Scientist: The target is an HNH endonuclease from bacteria, a member of a family of enzymes that cut nucleic acids; the chain may be only one domain of it.
Target sequence: MEAALQRRVWRRADGRCEYCHLPQAGSQAAFEIDHIVARHHHGRTVPGNLALSCAVCNGYKGPNLTGRDPRSGKITPLFHPRRHKWSYHFRYEGGTRIGRTVIGRTTVGVLRINHP
The starting binder is an antibody Fv, heavy chain first and then light, each numbered sequentially from its first residue.
Starting design: VH: QVQLLESGGKLVKPGGSLRLSCAASGFTKPALYMIWIRQAPGKGLEWISYIMVYGGKKIYADSLMGRFTISRDNAKNSLYLQMNSLRTEDTAVYYCARESTKKDDETDDVQLYVHWGQGTLVTVSS VL: DIVMTQSPLSLPVTPGEPASISCRSSQSLVDSDGDTYLEWYLQKPGQSPQLLIYLASKRASGVPDRFSGSGSGTDFTLKISRVEAEDAGVYYCMQDFADPLTFGGGTKVEIK

A model of the two together, with the target as the first chain:
């Protein structure tokens, strides 16, 4: 991945995980740039398919694009940092991220966003 | 008050070495990227190098021919430039800068600004 | 390397009149998401550069609304609707699309 593209992704994310909004500055592990659609699934290395991710979100997401909404049981797309607005799908309750929608709840569950 | 402050610029002879420092203070958030830019007397701005604060990736202008090394001490919030094999064409004011800072307010619109130090003069002359 | 070409080189302006500065890049500065990685800086006499415009058209915090940026692709313009004495200095465009980061040659705005 070209250094200029990495710089743009980091700047766009303002040093925060784009799935859970955890800041890099408060984390011991370096965040990684995630292909939203995995390269194994022919995801391109372009700004529209990249997101900054903490180790936890990156690890639990893996190649997954969907999960099961814990409330309804429906198979639901995960939050897409380039196509979805974070504040529409999530809110803070103290330090906890609450899923506001089927996508938000599914994403919190699959990525284990509030795991201690 | 946020501040970047360069230091270490002085008169050195060709072939010599010099280390510049840039101290950051008053910022509520650490930088993501820190940059060295220079300006020769009467000339325009020239990018030298940047460092990715997290992960430590370093990028240099080809014109430096491997003579300069950027580094950072995250605990001290400081940026360094080690300059070796100095030449008369390296005479310039050297600025450090943070590439961007976002406000803490959550917004979909990215609000970026760049902070520059006041510069430190390096003179390379026999 | 992306070459940034500014015109004019020097621009004498009467206070209160508009000013316009051009910048051209040797290749497009637009990414696949439509963002344009072009910045404008002002360096006042004896000072370090200060950011005026980012993403081609957005004013940095604290920059007066008499400054505006426009353009896309390869052609960019900085406009000052009513030049004030404090606007004197050298204006630089800079691209942040690709490494190495490159600046234009500068446009010196002088107050007549």
How does it sit?

Colleague: Mostly on the target's N-terminal helices, a surface rich in arginine. Light Asp96 (CDR-L3) forms salt bridges with target Arg7 and Arg11, light Glu39 (CDR-L1) with Arg11, light Asp33 (CDR-L1) with Arg12 and light Asp99 (CDR-L3) with Arg7. On the heavy side, Leu32 (CDR-H1) and Met52 and Tyr54 (CDR-H2) pack on target Trp10, while Lys29 (CDR-H1) pairs with target Asp14. Everything here is computed, not measured: the poses come from a structure prediction model, and each effect I report rests on its interface score. Whether any of these designs binds is unknown.

Scientist: Take heavy Y33R + heavy S100R + heavy D108Y. Heavy Tyr33 (CDR-H1) packs on target Arg7, Ser100 (CDR-H3) has no steady contact, and Asp108 (CDR-H3) only grazes Lys85. Would this make the binder better?

Colleague: Probably not; the mutant is predicted to be worse, so the template stays as it is. The model finds no pose it trusts, which leaves no new contacts to read. One likely factor is charge: two new arginines face a surface already crowded with them.

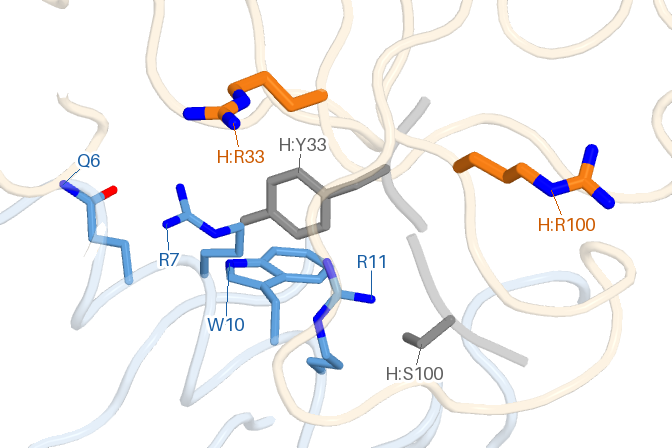
Close-up of heavy Y33R + heavy S100R near target Gln6, Arg7, Trp10 and Arg11, with old side chains in gray, new ones in orange and target residues in blue. In every panel, a dashed line is a polar contact in that particular model; the discussion ignores those that don't recur across predictions.

Scientist: Now heavy Y33F + heavy K102S + heavy V110I. Tyr33 packs on target Arg7 and Lys102 (CDR-H3) on Asp14, while Val110 (CDR-H3) has no steady contact. Is the interaction with the target likely to be reinforced?

Colleague: Yes, likely reinforced, by a plain margin in the prediction, and this mutant becomes the template. Heavy Phe33 packs on target Arg7, Trp10 and Arg11. Ser102 keeps only a light touch on Asp14, and Ile110 brushes Arg12. Phenylalanine keeps the ring but drops the polar hydroxyl, which may suit packing beside Trp10. The three substitutions arrive together, so none can claim the gain.

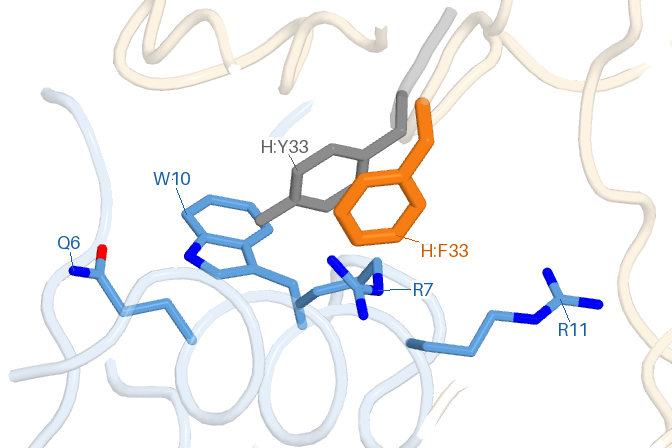
Close-up of heavy Y33F near target Gln6, Arg7, Trp10 and Arg11.

Scientist: On that template, heavy E106D + light D33T. Heavy Glu106 (CDR-H3) now has no steady contact, and light Asp33 packs on target Pro47. Does the pair strengthen or weaken the complex?

Colleague: It weakens it, and by a lot, in the model's estimate; the template is kept. No reliable pose emerges for the mutant. The contacts being replaced are modest, so they don't explain so large a fall.

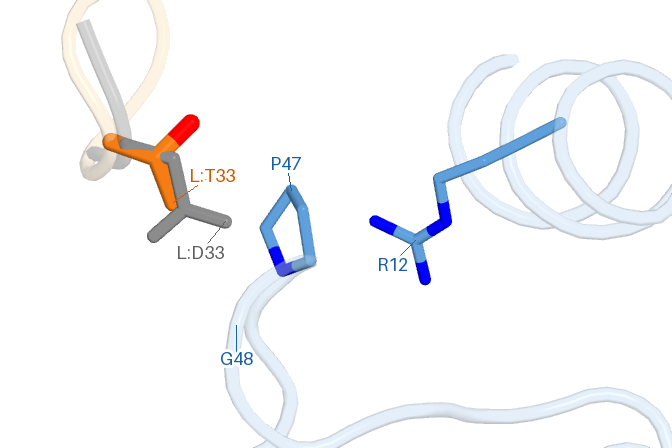
Close-up of light D33T, laid onto the earlier design's pose, near target Arg12, Pro47 and Gly48.

Scientist: What is the effect on affinity of heavy T101W + light Y37D + light L101E? Heavy Thr101 (CDR-H3) hydrogen-bonds to target Asp14 and packs on it, light Tyr37 (CDR-L1) packs on Arg8, and light Leu101 (CDR-L3) lightly touches Arg7.

Colleague: Predicted affinity decreases sharply, and the template doesn't change. The model can't place this mutant with confidence either. Tryptophan is far bulkier than threonine and may not fit against Asp14, though the light-chain substitutions could be equally to blame.

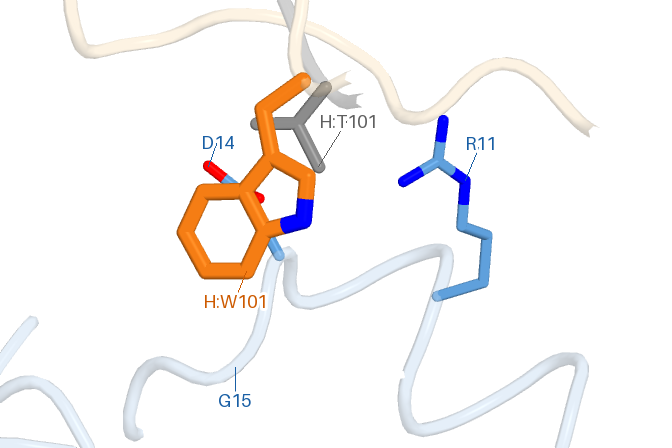
Close-up of heavy T101W, laid onto the earlier design's pose, near target Arg11, Asp14 and Gly15.

Scientist: Something milder: heavy I110L + light D33N + light Y37F. Heavy Ile110 brushes target Arg12, light Asp33 packs on Pro47, and light Tyr37 packs on Arg8. Does this undermine what the template already does well?

Colleague: Yes, badly, according to the prediction, so the template stands. Again there is no dependable pose. All three substitutions are small, and the contacts don't show which one matters.

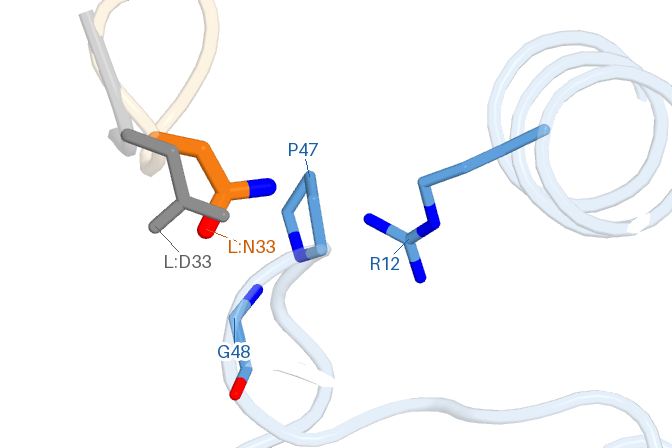
Close-up of light D33N, laid onto the earlier design's pose, near target Arg12, Pro47 and Gly48.

Scientist: Does heavy L112F + light Y37T help or hurt? Heavy Leu112 (CDR-H3) packs on target Arg11, and light Tyr37 on Arg8.

Colleague: It hurts, with a large predicted loss, and isn't carried forward. The mutant's placement is too uncertain to read. Threonine is smaller than tyrosine and has no ring to lay against Arg8, which may contribute; L112F can't be ruled out.

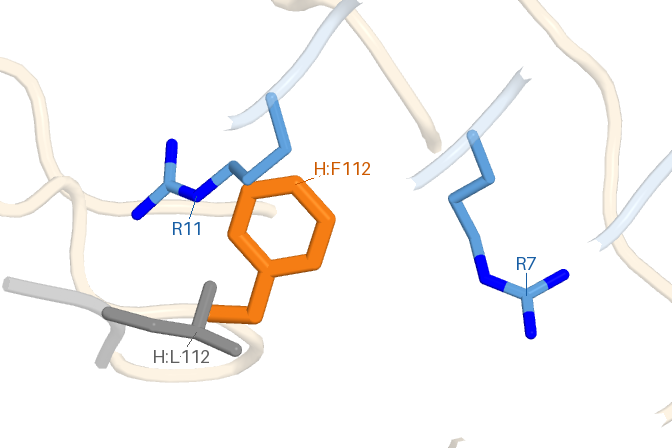
Close-up of heavy L112F, laid onto the earlier design's pose, near target Arg7 and Arg11.

Scientist: Would light D31L + light Y37L + light D99V make the binder better? Asp31 (CDR-L1) packs on target Pro47, Tyr37 on Arg8, and Asp99 holds a salt bridge with Arg7.

Colleague: Probably not; it is predicted to be worse, and the template remains. The pose shifts. Light Leu31 now packs on target Arg8, Leu37 barely reaches Ala4, and Val99 barely reaches Ala3. Light Asp33 and Asp35 gain salt bridges with Arg8, but heavy Tyr54 leaves Trp10. Valine offers neither charge nor a hydrogen-bonding side chain at a polar spot, a possible part of the cost.

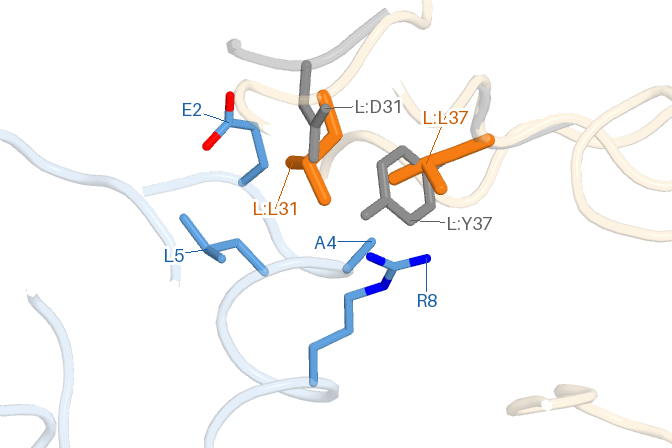
Close-up of light D31L + light Y37L, with the old binder laid onto the new pose, near target Glu2, Ala4, Leu5 and Arg8.

Scientist: And light D31N + light Y37W + light F97M? Asp31 packs on target Pro47, Tyr37 on Arg8, and the backbone of Phe97 (CDR-L3) hydrogen-bonds to Arg8. Is the interaction likely to be reinforced?

Colleague: No, likely undermined, and heavily, by the model's reckoning; we keep the template. No pose is trustworthy. Tryptophan retains an aromatic ring but is larger than tyrosine, so crowding near Arg8 is one possibility among the three substitutions.

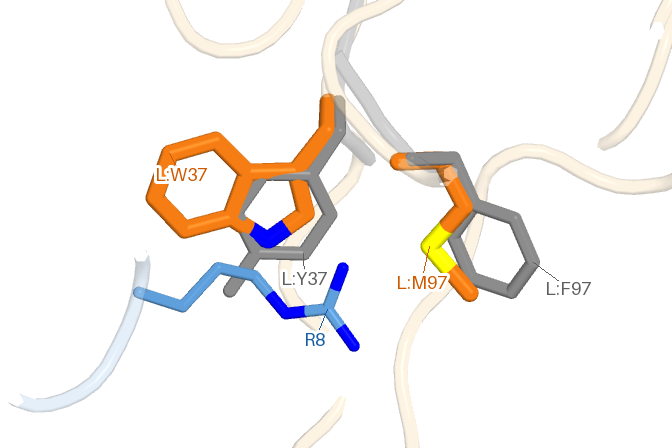
Close-up of light F97M + light Y37W, laid onto the earlier design's pose, near target Arg8.

Scientist: Does heavy Y54R + light F97L strengthen or weaken the complex? Heavy Tyr54 packs on target Trp10 and Gln24, and light Phe97 has its backbone bond to Arg8.

Colleague: The prediction is that it weakens it greatly, so the template is unchanged. The model doesn't settle on a pose. Arginine gives up the aromatic ring that sits against Trp10, a plausible cost, but F97L comes with it.

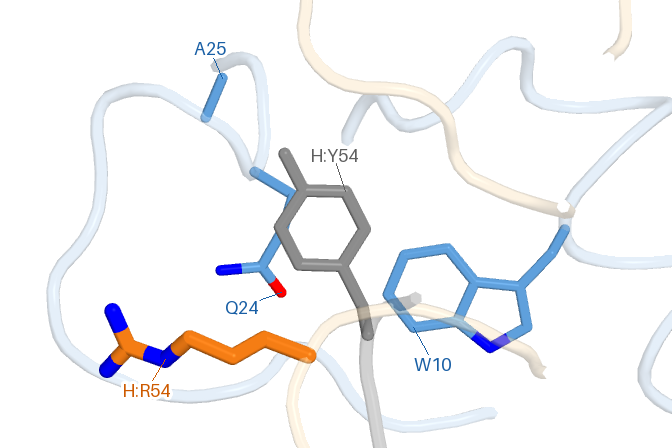
Close-up of heavy Y54R, laid onto the earlier design's pose, near target Trp10, Gln24 and Ala25.

Scientist: Next, light D33N + light D99E. Asp33 packs on target Pro47, and Asp99 is salt-bridged to Arg7. What happens to affinity?

Colleague: Predicted affinity increases by a large margin, and this mutant is the new template. Light Asn33 still packs on target Pro47. Light Glu99 trades the Arg7 salt bridge for packing on Ala3 and Ala4, and its side chain hydrogen-bonds to the backbone of Ala4. Heavy Thr101 also gains packing on Arg11, while heavy Leu32 lets go of Asp14 and Gly15. Glutamate's longer side chain probably helps it reach Ala4, but the two substitutions aren't separated.

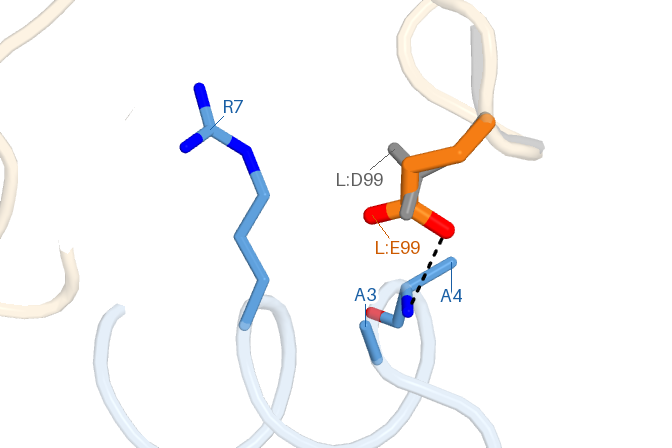
Close-up of light D99E near target Ala3, Ala4 and Arg7.

Scientist: With that template, heavy Y54F + heavy I110R. Tyr54 packs on target Trp10, Gln24 and Ala25, and Ile110 on Arg12. Does this undermine what already works?

Colleague: Yes, severely, in the prediction, and the template holds. The new pose can't be relied on. Arginine at heavy 110 would bring positive charge close to target Arg12, a likely penalty, though the lost tyrosine hydroxyl may matter too.

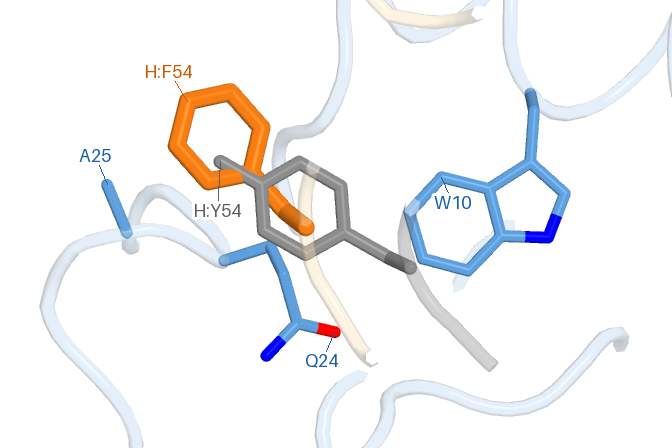
Close-up of heavy Y54F near target Trp10, Gln24 and Ala25.

Scientist: Does heavy E106D + heavy L112I help or hurt? Glu106 lightly touches target Lys85 and Ser87; Leu112 packs on Arg11.

Colleague: It hurts, by a wide predicted margin, and is dropped. The pose shifts: heavy Asp106 now grazes target Arg8, and Ile112 only skims Arg11. Heavy Leu32 and Tyr54 both leave Trp10, and heavy Ile59 (CDR-H2) leaves Ala3. Losing that nonpolar packing probably accounts for some of the drop.

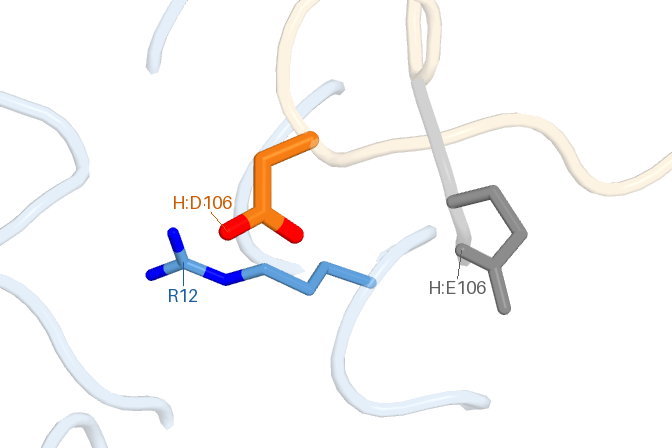
Close-up of heavy E106D, with the old binder laid onto the new pose, near target Arg12.

Scientist: Would heavy T101G + light N33T make the binder better? Thr101 packs on target Arg11 and hydrogen-bonds to Asp14; Asn33 packs on Pro47.

Colleague: Probably not; it looks far worse in the prediction, and the template stays put. No confident placement results. Glycine has no side chain to maintain the threonine's contacts, which may be a cause, with N33T as the other suspect.

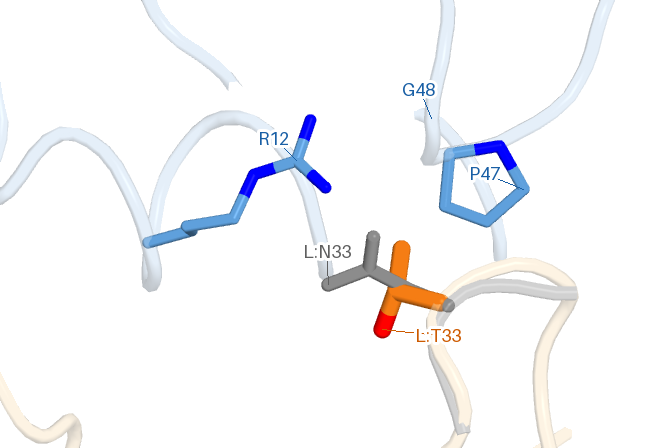
Close-up of light N33T, laid onto the earlier design's pose, near target Arg12, Pro47 and Gly48.

Scientist: Then heavy E99D + light S32M. Heavy Glu99 (CDR-H3) forms salt bridges with target Arg7 and Arg11, and light Ser32 (CDR-L1) lightly touches Val46 and Pro47. Is the interaction likely to be reinforced?

Colleague: No, likely undermined, with a large predicted drop, so the template carries on. The model again offers no firm pose. Aspartate keeps the charge but is shorter, and may not reach both arginines; S32M could also contribute.

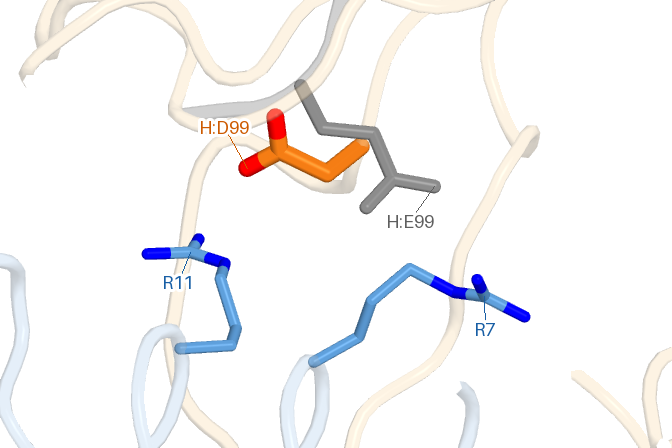
Close-up of heavy E99D near target Arg7 and Arg11.

Scientist: Does heavy S102Q + light A60Y strengthen or weaken the complex? Ser102 barely meets target Asp14, and light Ala60 (CDR-L2) has no steady contact.

Colleague: It weakens it substantially, the model predicts, and the template is retained. The pose shifts. Heavy Gln102 grazes target Arg11, and light Tyr60 still finds no steady contact. Heavy Leu32 and Tyr54 lose Trp10, and Ile59 loses Ala3. That lost packing fits the decline, but doesn't reveal which substitution moves the binder.

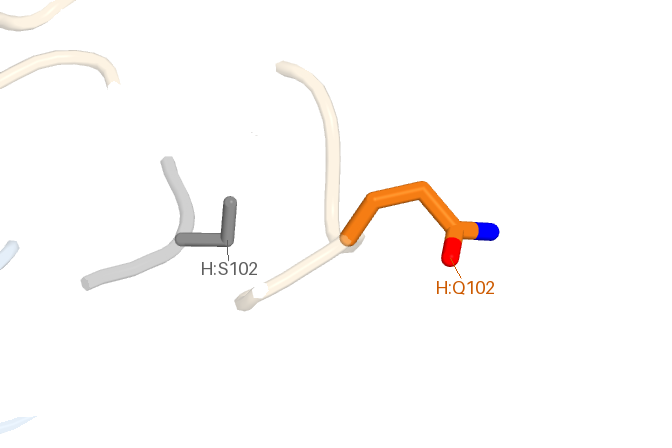
Close-up of heavy S102Q, with the old binder laid onto the new pose; no target residue is close enough to be drawn.

Scientist: What does heavy L112I + light L101D do to affinity? Heavy Leu112 packs on target Arg11, and light Leu101 lightly touches Arg7.

Colleague: Predicted affinity decreases markedly, and the template is kept. Light Asp101 does gain a salt bridge with target Arg7, but the pose shifts: heavy Ile112 barely touches Arg7, heavy Leu32 leaves Trp10, Ile59 leaves Ala3, and Thr101 leaves Arg11. The new charge pair apparently doesn't make up for the packing lost.

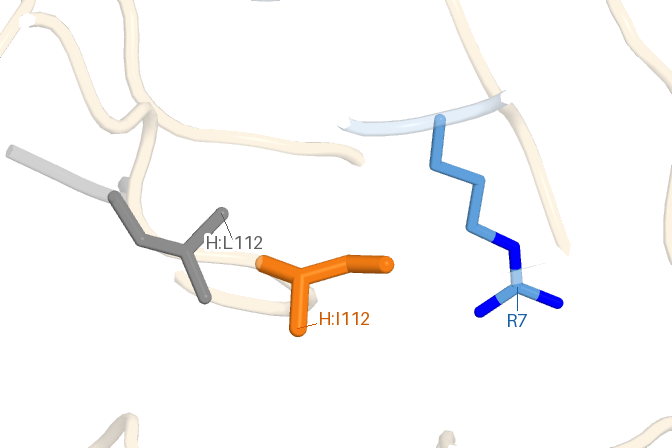
Close-up of heavy L112I, with the old binder laid onto the new pose, near target Arg7.

Scientist: So which design is the overall best?

Colleague: The template from light D33N + light D99E, which also carries heavy Y33F + heavy K102S + heavy V110I. It is predicted to be far better than the start, with a confident interface.
Final design: VH: QVQLLESGGKLVKPGGSLRLSCAASGFTKPALFMIWIRQAPGKGLEWISYIMVYGGKKIYADSLMGRFTISRDNAKNSLYLQMNSLRTEDTAVYYCARESTSKDDETDDIQLYVHWGQGTLVTVSS VL: DIVMTQSPLSLPVTPGEPASISCRSSQSLVDSNGDTYLEWYLQKPGQSPQLLIYLASKRASGVPDRFSGSGSGTDFTLKISRVEAEDAGVYYCMQDFAEPLTFGGGTKVEIK

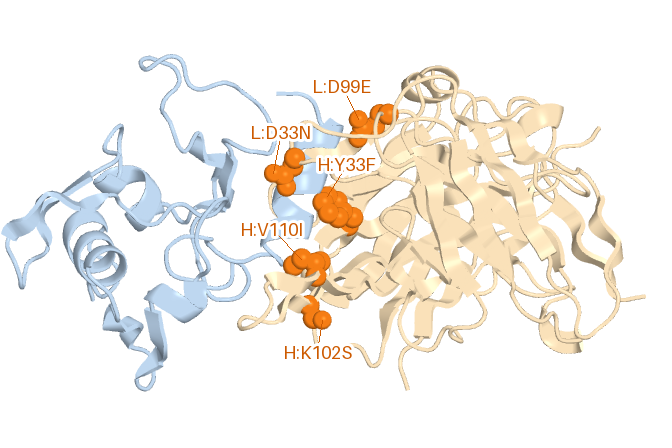
The whole final complex, with the target in pale blue, the binder in pale orange and the side chains that differ from the start as orange spheres.

Scientist: What does this target want from a binder?

Colleague: The predictions favor acidic side chains over the arginine patch: heavy Glu99 and light Asp96 on target Arg7 and Arg11, and light Glu39 on Arg11. At light 99, glutamate sits in the best design, while valine appears in a losing one.

Around target Trp10 and Ala3 they favor nonpolar and aromatic packing from heavy Leu32, Phe33, Tyr54 and Ile59. Heavy Thr101, small and polar, suits Asp14 and Arg11; both tryptophan and glycine there come with losses. Heavy Leu112 and light Tyr37 look hard to replace, since every substitution tried at either sits in a losing mutant, but always with company, so that remains a suspicion. Light 33 accepts asparagine in the best design, yet asparagine also appears in a failure, so its partners matter.

What to avoid is added positive charge facing the arginines, as at heavy 33, 54 and 110, and any change that pulls the binder off Trp10 and Ala3, even when it buys a new salt bridge. Most of these substitutions were tested in groups, so single changes would be needed to settle which ones count.